The target was a DUF4160 domain-containing protein from Eggerthellaceae, or possibly one domain of it: MPTLARFYGIIIRMYFLGADHNPPHIHAIYGEDTAAFAIRTGEIIEGDFPKRAAGMVREWMRLNEQDLLEMWETQEFKKLEPLD

The starting binder was an antibody Fv, numbered sequentially along each chain: VH: EVQLVESGGGLVQPGGSLRLSCAASGFTVYIYPIHWVRQAPGKGLEWLGEIFLRIDLTDYADSVKGRFTISADTSKNTAYLQMNSLRAEDTAVYYCARELLVDPRGAMEYWGQGTLVTVSS VL: DIQMTQSPSSLSASVGDRVTITCRASQDIRKFLAWYQQKPGKAPKLLIYSASTLQSGVPSRFSGSGSGTDFTLTISSLQPEDFATYYCQQYYEAPYTFGQGTKVEIK

Predicted complex (target, then binder):
Amino acid sequence: MPTLARFYGIIIRMYFLGADHNPPHIHAIYGEDTAAFAIRTGEIIEGDFPKRAAGMVREWMRLNEQDLLEMWETQEFKKLEPLD
Amino acid sequence: EVQLVESGGGLVQPGGSLRLSCAASGFTVYIYPIHWVRQAPGKGLEWLGEIFLRIDLTDYADSVKGRFTISADTSKNTAYLQMNSLRAEDTAVYYCARELLVDPRGAMEYWGQGTLVTVSS
Amino acid sequence: DIQMTQSPSSLSASVGDRVTITCRASQDIRKFLAWYQQKPGKAPKLLIYSASTLQSGVPSRFSGSGSGTDFTLTISSLQPEDFATYYCQQYYEAPYTFGQGTKVEIK
Repeated sequence: MPTLARFYGIIIRMYFLGADHNPPHIHAIYGEDTAAFAIRTGEIIEGDFPKRAAGMVREWMRLNEQDLLEMWETQEFKKLEPLD
Repeated sequence: EVQLVESGGGLVQPGGSLRLSCAASGFTVYIYPIHWVRQAPGKGLEWLGEIFLRIDLTDYADSVKGRFTISADTSKNTAYLQMNSLRAEDTAVYYCARELLVDPRGAMEYWGQGTLVTVSS
Repeated sequence: DIQMTQSPSSLSASVGDRVTITCRASQDIRKFLAWYQQKPGKAPKLLIYSASTLQSGVPSRFSGSGSGTDFTLTISSLQPEDFATYYCQQYYEAPYTFGQGTKVEIK
């Protein structure tokens, strides 16, 4: 499961699932909290996440949306710049 | 050199309004959460609220919710505390503080010197 | 709201004494506890964050411990400049409540 970025104690991962019904998404990890965020909407589609950490994940996702969608489609992963 | 300087304190009548400023230097108010904390004479510290512009977050303590509003102006690198419907119990020194941003949750690393607000007839 | 209770409210000590102040949270705040020092007429100064991490520039005689609900600030050998009021604060969830403070006075 590739790690795409790490910032402020948050880890961002993407992995290919055979799941038919999920929109393009990333997985965020912050301590014991994990959640899946839909790339296009920023909506949490699985799990739960603290409000402040989720806000930082959503900002990072907006800055990287096009790269994230491309990686989802191609399954060719690269490291992305962390949130400043 | 990170600095925060509060201003705008003074004497105001009950029911009045006052706007405090927190002028920041050495960092941008867009990136770091800014908190407001007050201390009544001879009393402890009371957290009032925060603004975290980068994630469009504001939060308030129940004691001031609805009466106080926190905002910021990035062009002036300044946060504001708008205080309305002031009461005698709002008499305090008001501090602004910048959060330590190494985790989504942070302690208050830098503090201003405080500005005194006195609510009295 | 998470309530923070400090003990004791005040204490008297001599230079060189080991001083211990405790802070109890009304619910689990994990490690998200800070300690501040405040002298009369001055703003609070951050001493410790994440329960046990010493802020840059703070002397090593200060230490913090604990997690969950019970936390301790220790001054291993009290110095003249350490006579002040100390506050704990949880920053786990808003509102980010402070303890009532502990005044450390010269004996």

The site combined a helical stretch of the target, from K51 to E59, with strand and loop residues including Y8, Y30 and the terminal L83 and D84. Target R52 formed salt bridges with heavy-chain E50 and E99. Each mutant was compared with its parent, the best design at that point. All structures and binding outcomes were computed predictions, not measurements.

When the binder acquired F to L at heavy-chain position 52 and I to W at heavy-chain position 55, the complex was predicted to be far less stable. The phenylalanine had rested against target R52, and the isoleucine against target R52, G55 and M56. The mutant could not be placed reliably. Tryptophan may have crowded the helix, but the two effects were not separable.

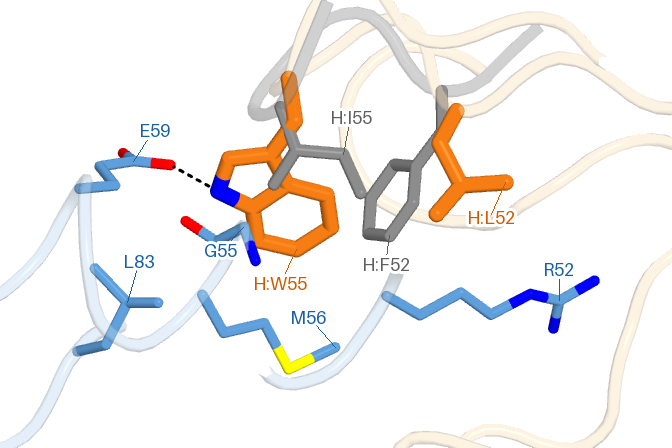
Heavy-chain F to L at position 52 and I to W at position 55 are shown near target R52, G55 and M56, with old side chains gray, new ones orange and target residues blue. Throughout, dashed lines are the polar contacts of just the one model drawn; the discussion ignores those that don't recur across predictions.

Where R to H at heavy-chain position 54 was combined with Y to H at light-chain position 96, predicted affinity fell sharply. The arginine had paired with target E59, touched target L83 and hydrogen-bonded to the backbone of target D84, while the tyrosine had hydrogen-bonded to target R52. The shorter histidines perhaps fell short of these partners, although no dependable pose emerged.

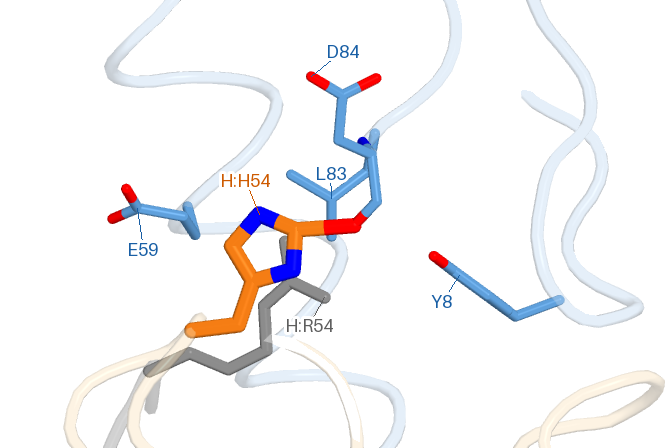
Heavy-chain R to H at position 54 is shown with target E59, L83 and D84.

F to G at light-chain position 32 lowered predicted binding relative to the parent. The ring had only grazed target Y30, and glycine made no lasting contact. Elsewhere, heavy-chain F52 left target R52, while contacts appeared with target P50 and E32. These mixed shifts did not clearly explain the loss.

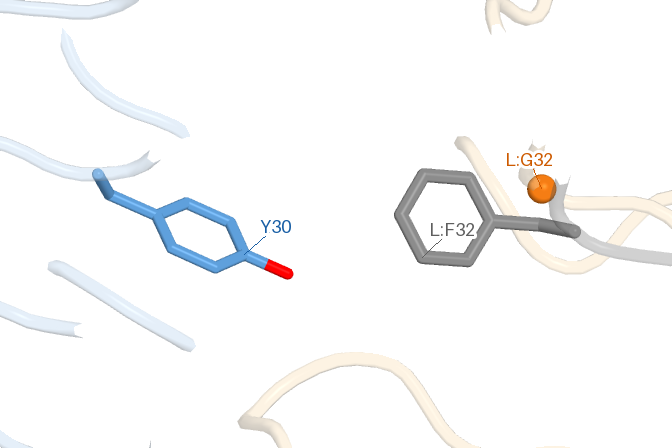
Light-chain F to G at position 32 is shown beside target Y30.

With R to W at heavy-chain position 54 and D to N at heavy-chain position 103, the modelled complex was much less stable. Both changes removed a charge, one paired with target E59 and the other on a hydrogen-bond partner of target Y30. The binding geometry became uncertain, and neither change could be singled out.

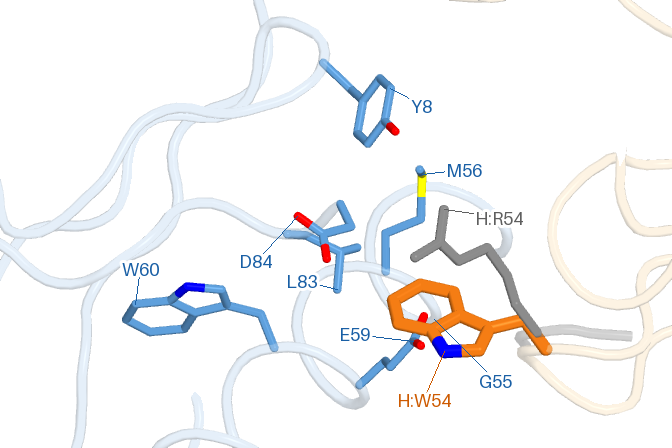
Heavy-chain R to W at position 54 is laid onto the parent's pose near target E59, L83 and D84.

Where I to P was made at heavy-chain position 55, computed affinity dropped steeply. Isoleucine had covered the target helix around G55. Proline may have removed that cover or distorted CDR-H2 by restricting its backbone, but there was no trustworthy pose to inspect.

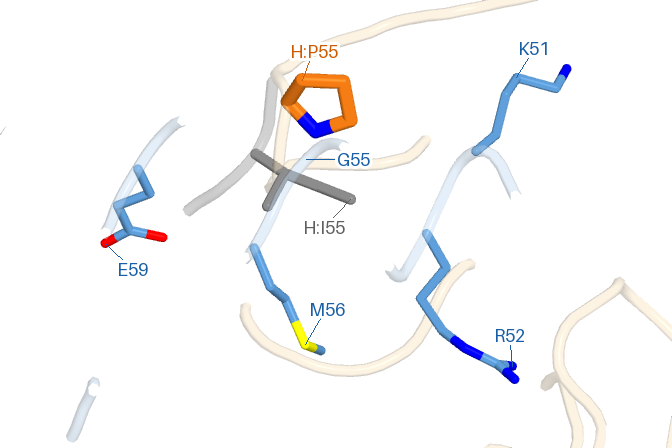
Heavy-chain I to P at position 55 is shown with target R52, G55 and M56.

E to K at heavy-chain position 99 brought predicted binding down. The salt bridge to target R52 disappeared, and lysine found no consistent partner. Heavy-chain D59 picked up that arginine, apparently without compensating for a positive charge placed near it.

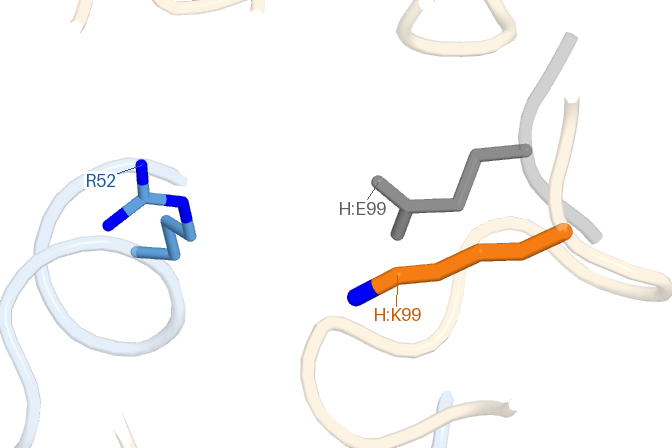
Heavy-chain E to K at position 99 is shown beside target R52.

When the binder acquired D to E at heavy-chain position 103, the complex was predicted to be more stable. Glutamate kept the hydrogen bond to target Y30, and light-chain R30 gained a salt bridge with target D33, although heavy-chain F52 and R105 lost contacts with target R52 and Y30, respectively. The extra methylene may have let the loops settle differently. This change was carried forward.

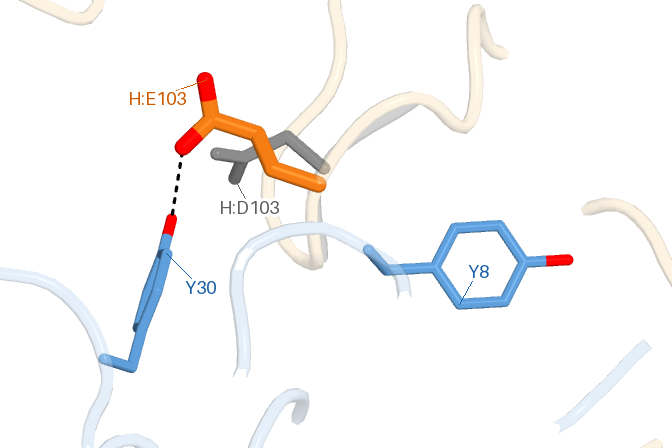
Heavy-chain D to E at position 103 is shown with target Y8 and Y30.

Where F to D was made at heavy-chain position 52, predicted affinity fell greatly. In this parent the ring lay against target M56, whereas aspartate merely brushed target R52. A salt bridge between heavy-chain R54 and target D84 was also lost. Nonpolar cover seemed more useful here than another acid.

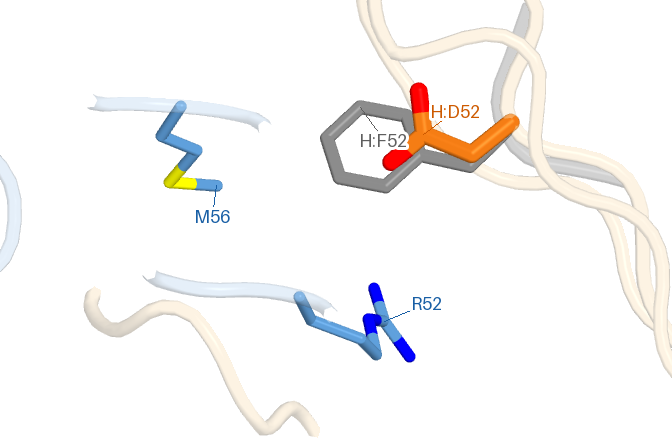
Heavy-chain F to D at position 52 is shown with target R52 and M56.

I to L at heavy-chain position 55 reduced modelled binding. Leucine met the same target residues, R52, G55 and M56, and heavy-chain R54 even regained an earlier salt bridge to target E59. The contacts left the decline unexplained, although isoleucine's branching may have fitted the helix better.

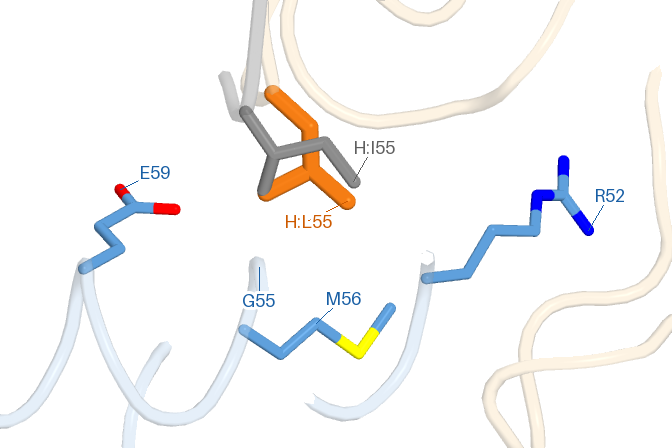
Heavy-chain I to L at position 55 is shown against target R52, G55 and M56.

With I to T at heavy-chain position 55, the complex was expected to be less stable. Threonine still touched target G55 and M56 but no longer reached target R52, and heavy-chain R54 switched its salt bridge from target D84 to E59. Beta branching was apparently insufficient in a smaller, more polar residue.

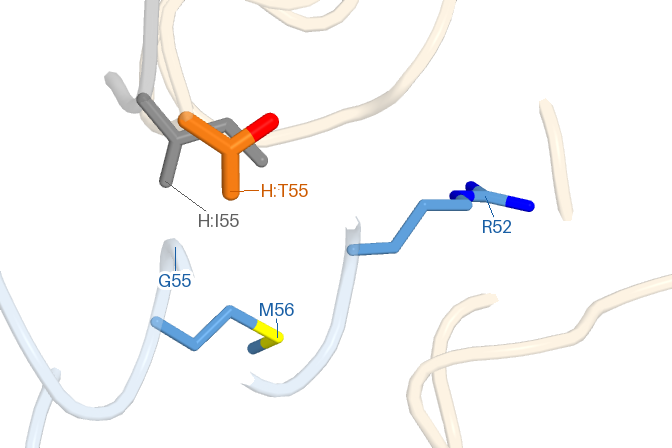
Heavy-chain I to T at position 55 is shown near target R52, G55 and M56.

Where V to I at heavy-chain position 102 accompanied G to S at heavy-chain position 106, predicted affinity climbed. Isoleucine, like valine, only skimmed target Y8 and G9, while serine added a faint contact with target R52. Heavy-chain P33 now rested on that arginine, and heavy-chain R105 gained a backbone hydrogen bond with target Y30. The benefit may have been indirect and could not be assigned to either change. Both were retained.

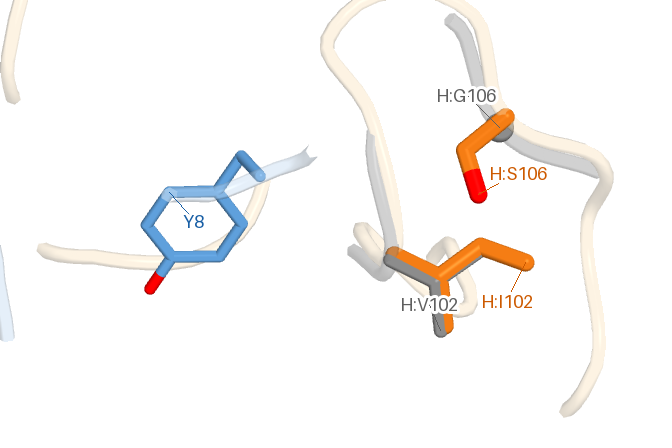
Heavy-chain V to I at position 102 and G to S at position 106 are shown with target Y8.

R to Y at heavy-chain position 54 left predicted binding far below that of the parent. Tyrosine preserved the packing against target E59 and L83 and the hydrogen bond to the backbone of target D84, but lost the salt bridge to that residue. This suggested that the acidic patch favored a positive charge, consistent with the earlier histidine and tryptophan mutants.

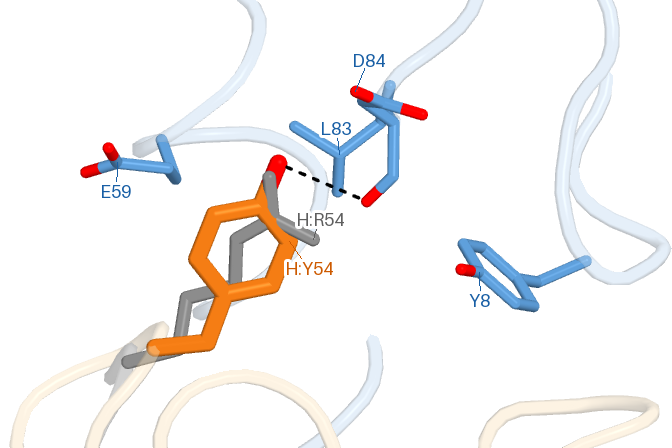
Heavy-chain R to Y at position 54 is shown with target E59, L83 and D84.

When the binder acquired E to D at heavy-chain position 99, the modelled complex became more stable. Aspartate maintained the salt bridge with target R52, heavy-chain F52 returned to that arginine, and heavy-chain R105 paired with target D33. The shorter acid plausibly supplied the same charge with a better fit. The change passed into the next parent.

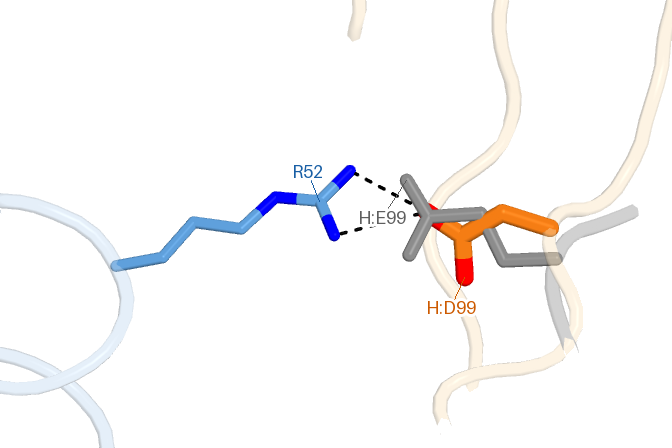
Heavy-chain E to D at position 99 is shown beside target R52.

Where I to R was made at heavy-chain position 55, predicted affinity plunged. No reliable pose was obtained, but a long cation was probably a poor substitute for a compact hydrophobic group next to target R52 and M56.

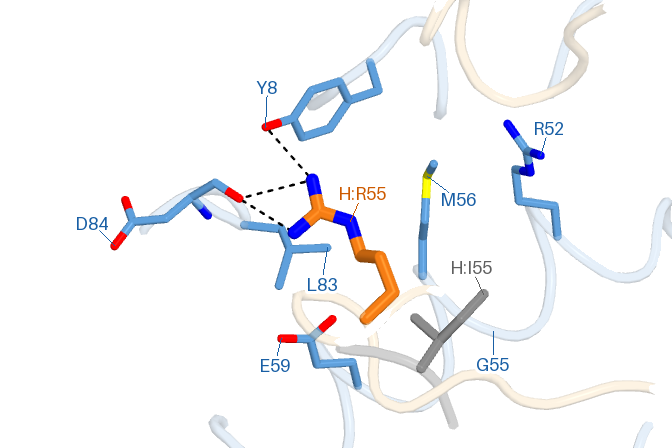
Heavy-chain I to R at position 55 is shown with target R52, G55 and M56.

F to Y at light-chain position 32 left computed binding about level with the parent. Either ring made only glancing contact with target Y30, so the hydroxyl seemed to add little. Phenylalanine was kept.

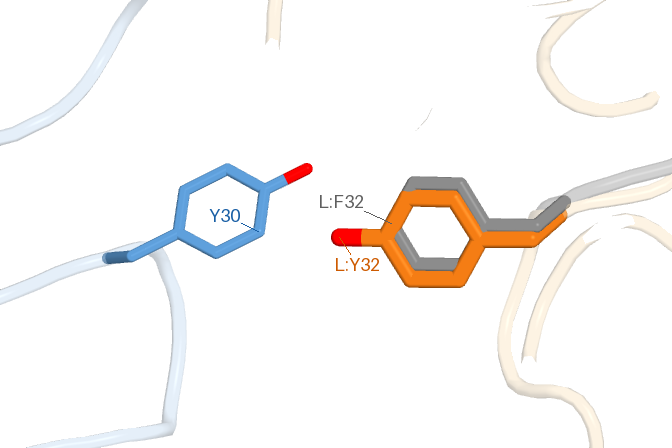
Light-chain F to Y at position 32 is shown beside target Y30.

With P to F at heavy-chain position 104, the complex was predicted to be far less stable. Both residues nestled among target Y8, I10, Y30, R52, A53 and M56, but the backbone hydrogen bond moved from target R52 to Y30. Heavy-chain F52 and L101 also lost their packing against target M56 and Y8, respectively. The pocket probably suited a small, rigid ring.

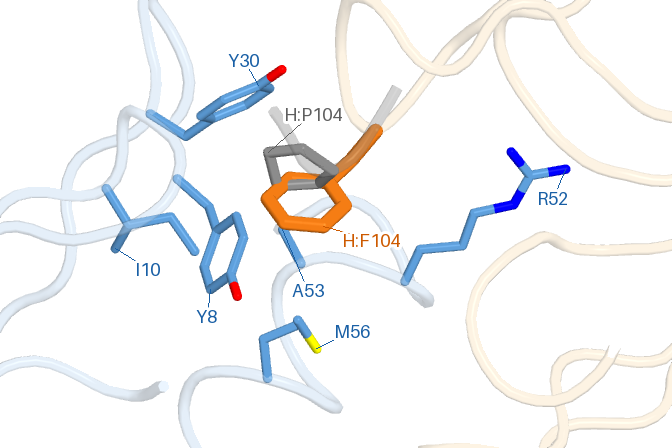
Heavy-chain P to F at position 104 is shown among target Y8, I10, Y30, R52, A53 and M56.

The best design carried four heavy-chain changes: E to D at position 99, V to I at 102, D to E at 103 and G to S at 106. Its interface was modelled with confidence, and it was predicted to bind far better than the starting binder: VH: EVQLVESGGGLVQPGGSLRLSCAASGFTVYIYPIHWVRQAPGKGLEWLGEIFLRIDLTDYADSVKGRFTISADTSKNTAYLQMNSLRAEDTAVYYCARDLLIEPRSAMEYWGQGTLVTVSS VL: DIQMTQSPSSLSASVGDRVTITCRASQDIRKFLAWYQQKPGKAPKLLIYSASTLQSGVPSRFSGSGSGTDFTLTISSLQPEDFATYYCQQYYEAPYTFGQGTKVEIK

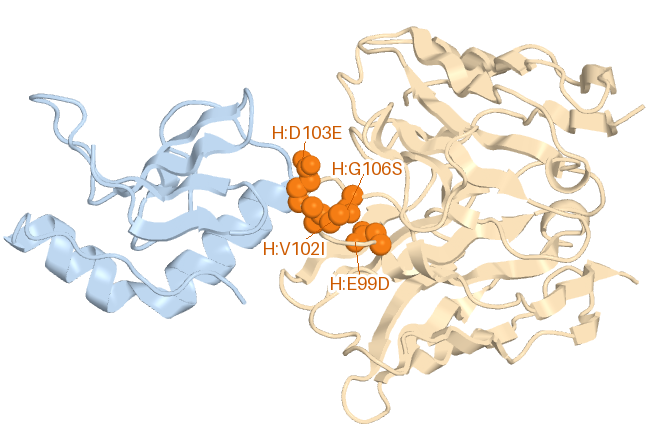
The final complex is shown with the target pale blue, the binder pale orange and side chains that differ from the start as orange spheres.

Overall, the predictions favored surrounding target R52 with acids at heavy-chain positions 50 and 99, preferably aspartate at the latter, and with nonpolar packing from heavy-chain F52, I55 and P104. They also favored heavy-chain R54 at the target's acidic terminus, heavy-chain E103 at target Y30, heavy-chain I102 and S106 as a pair, and an aromatic ring at light-chain position 32. In the heavy chain, they disfavored positive charge at 55 or 99, an acid at 52, loss of charge at 54 and bulk at 104, and even the close substitute leucine fell short of isoleucine at 55.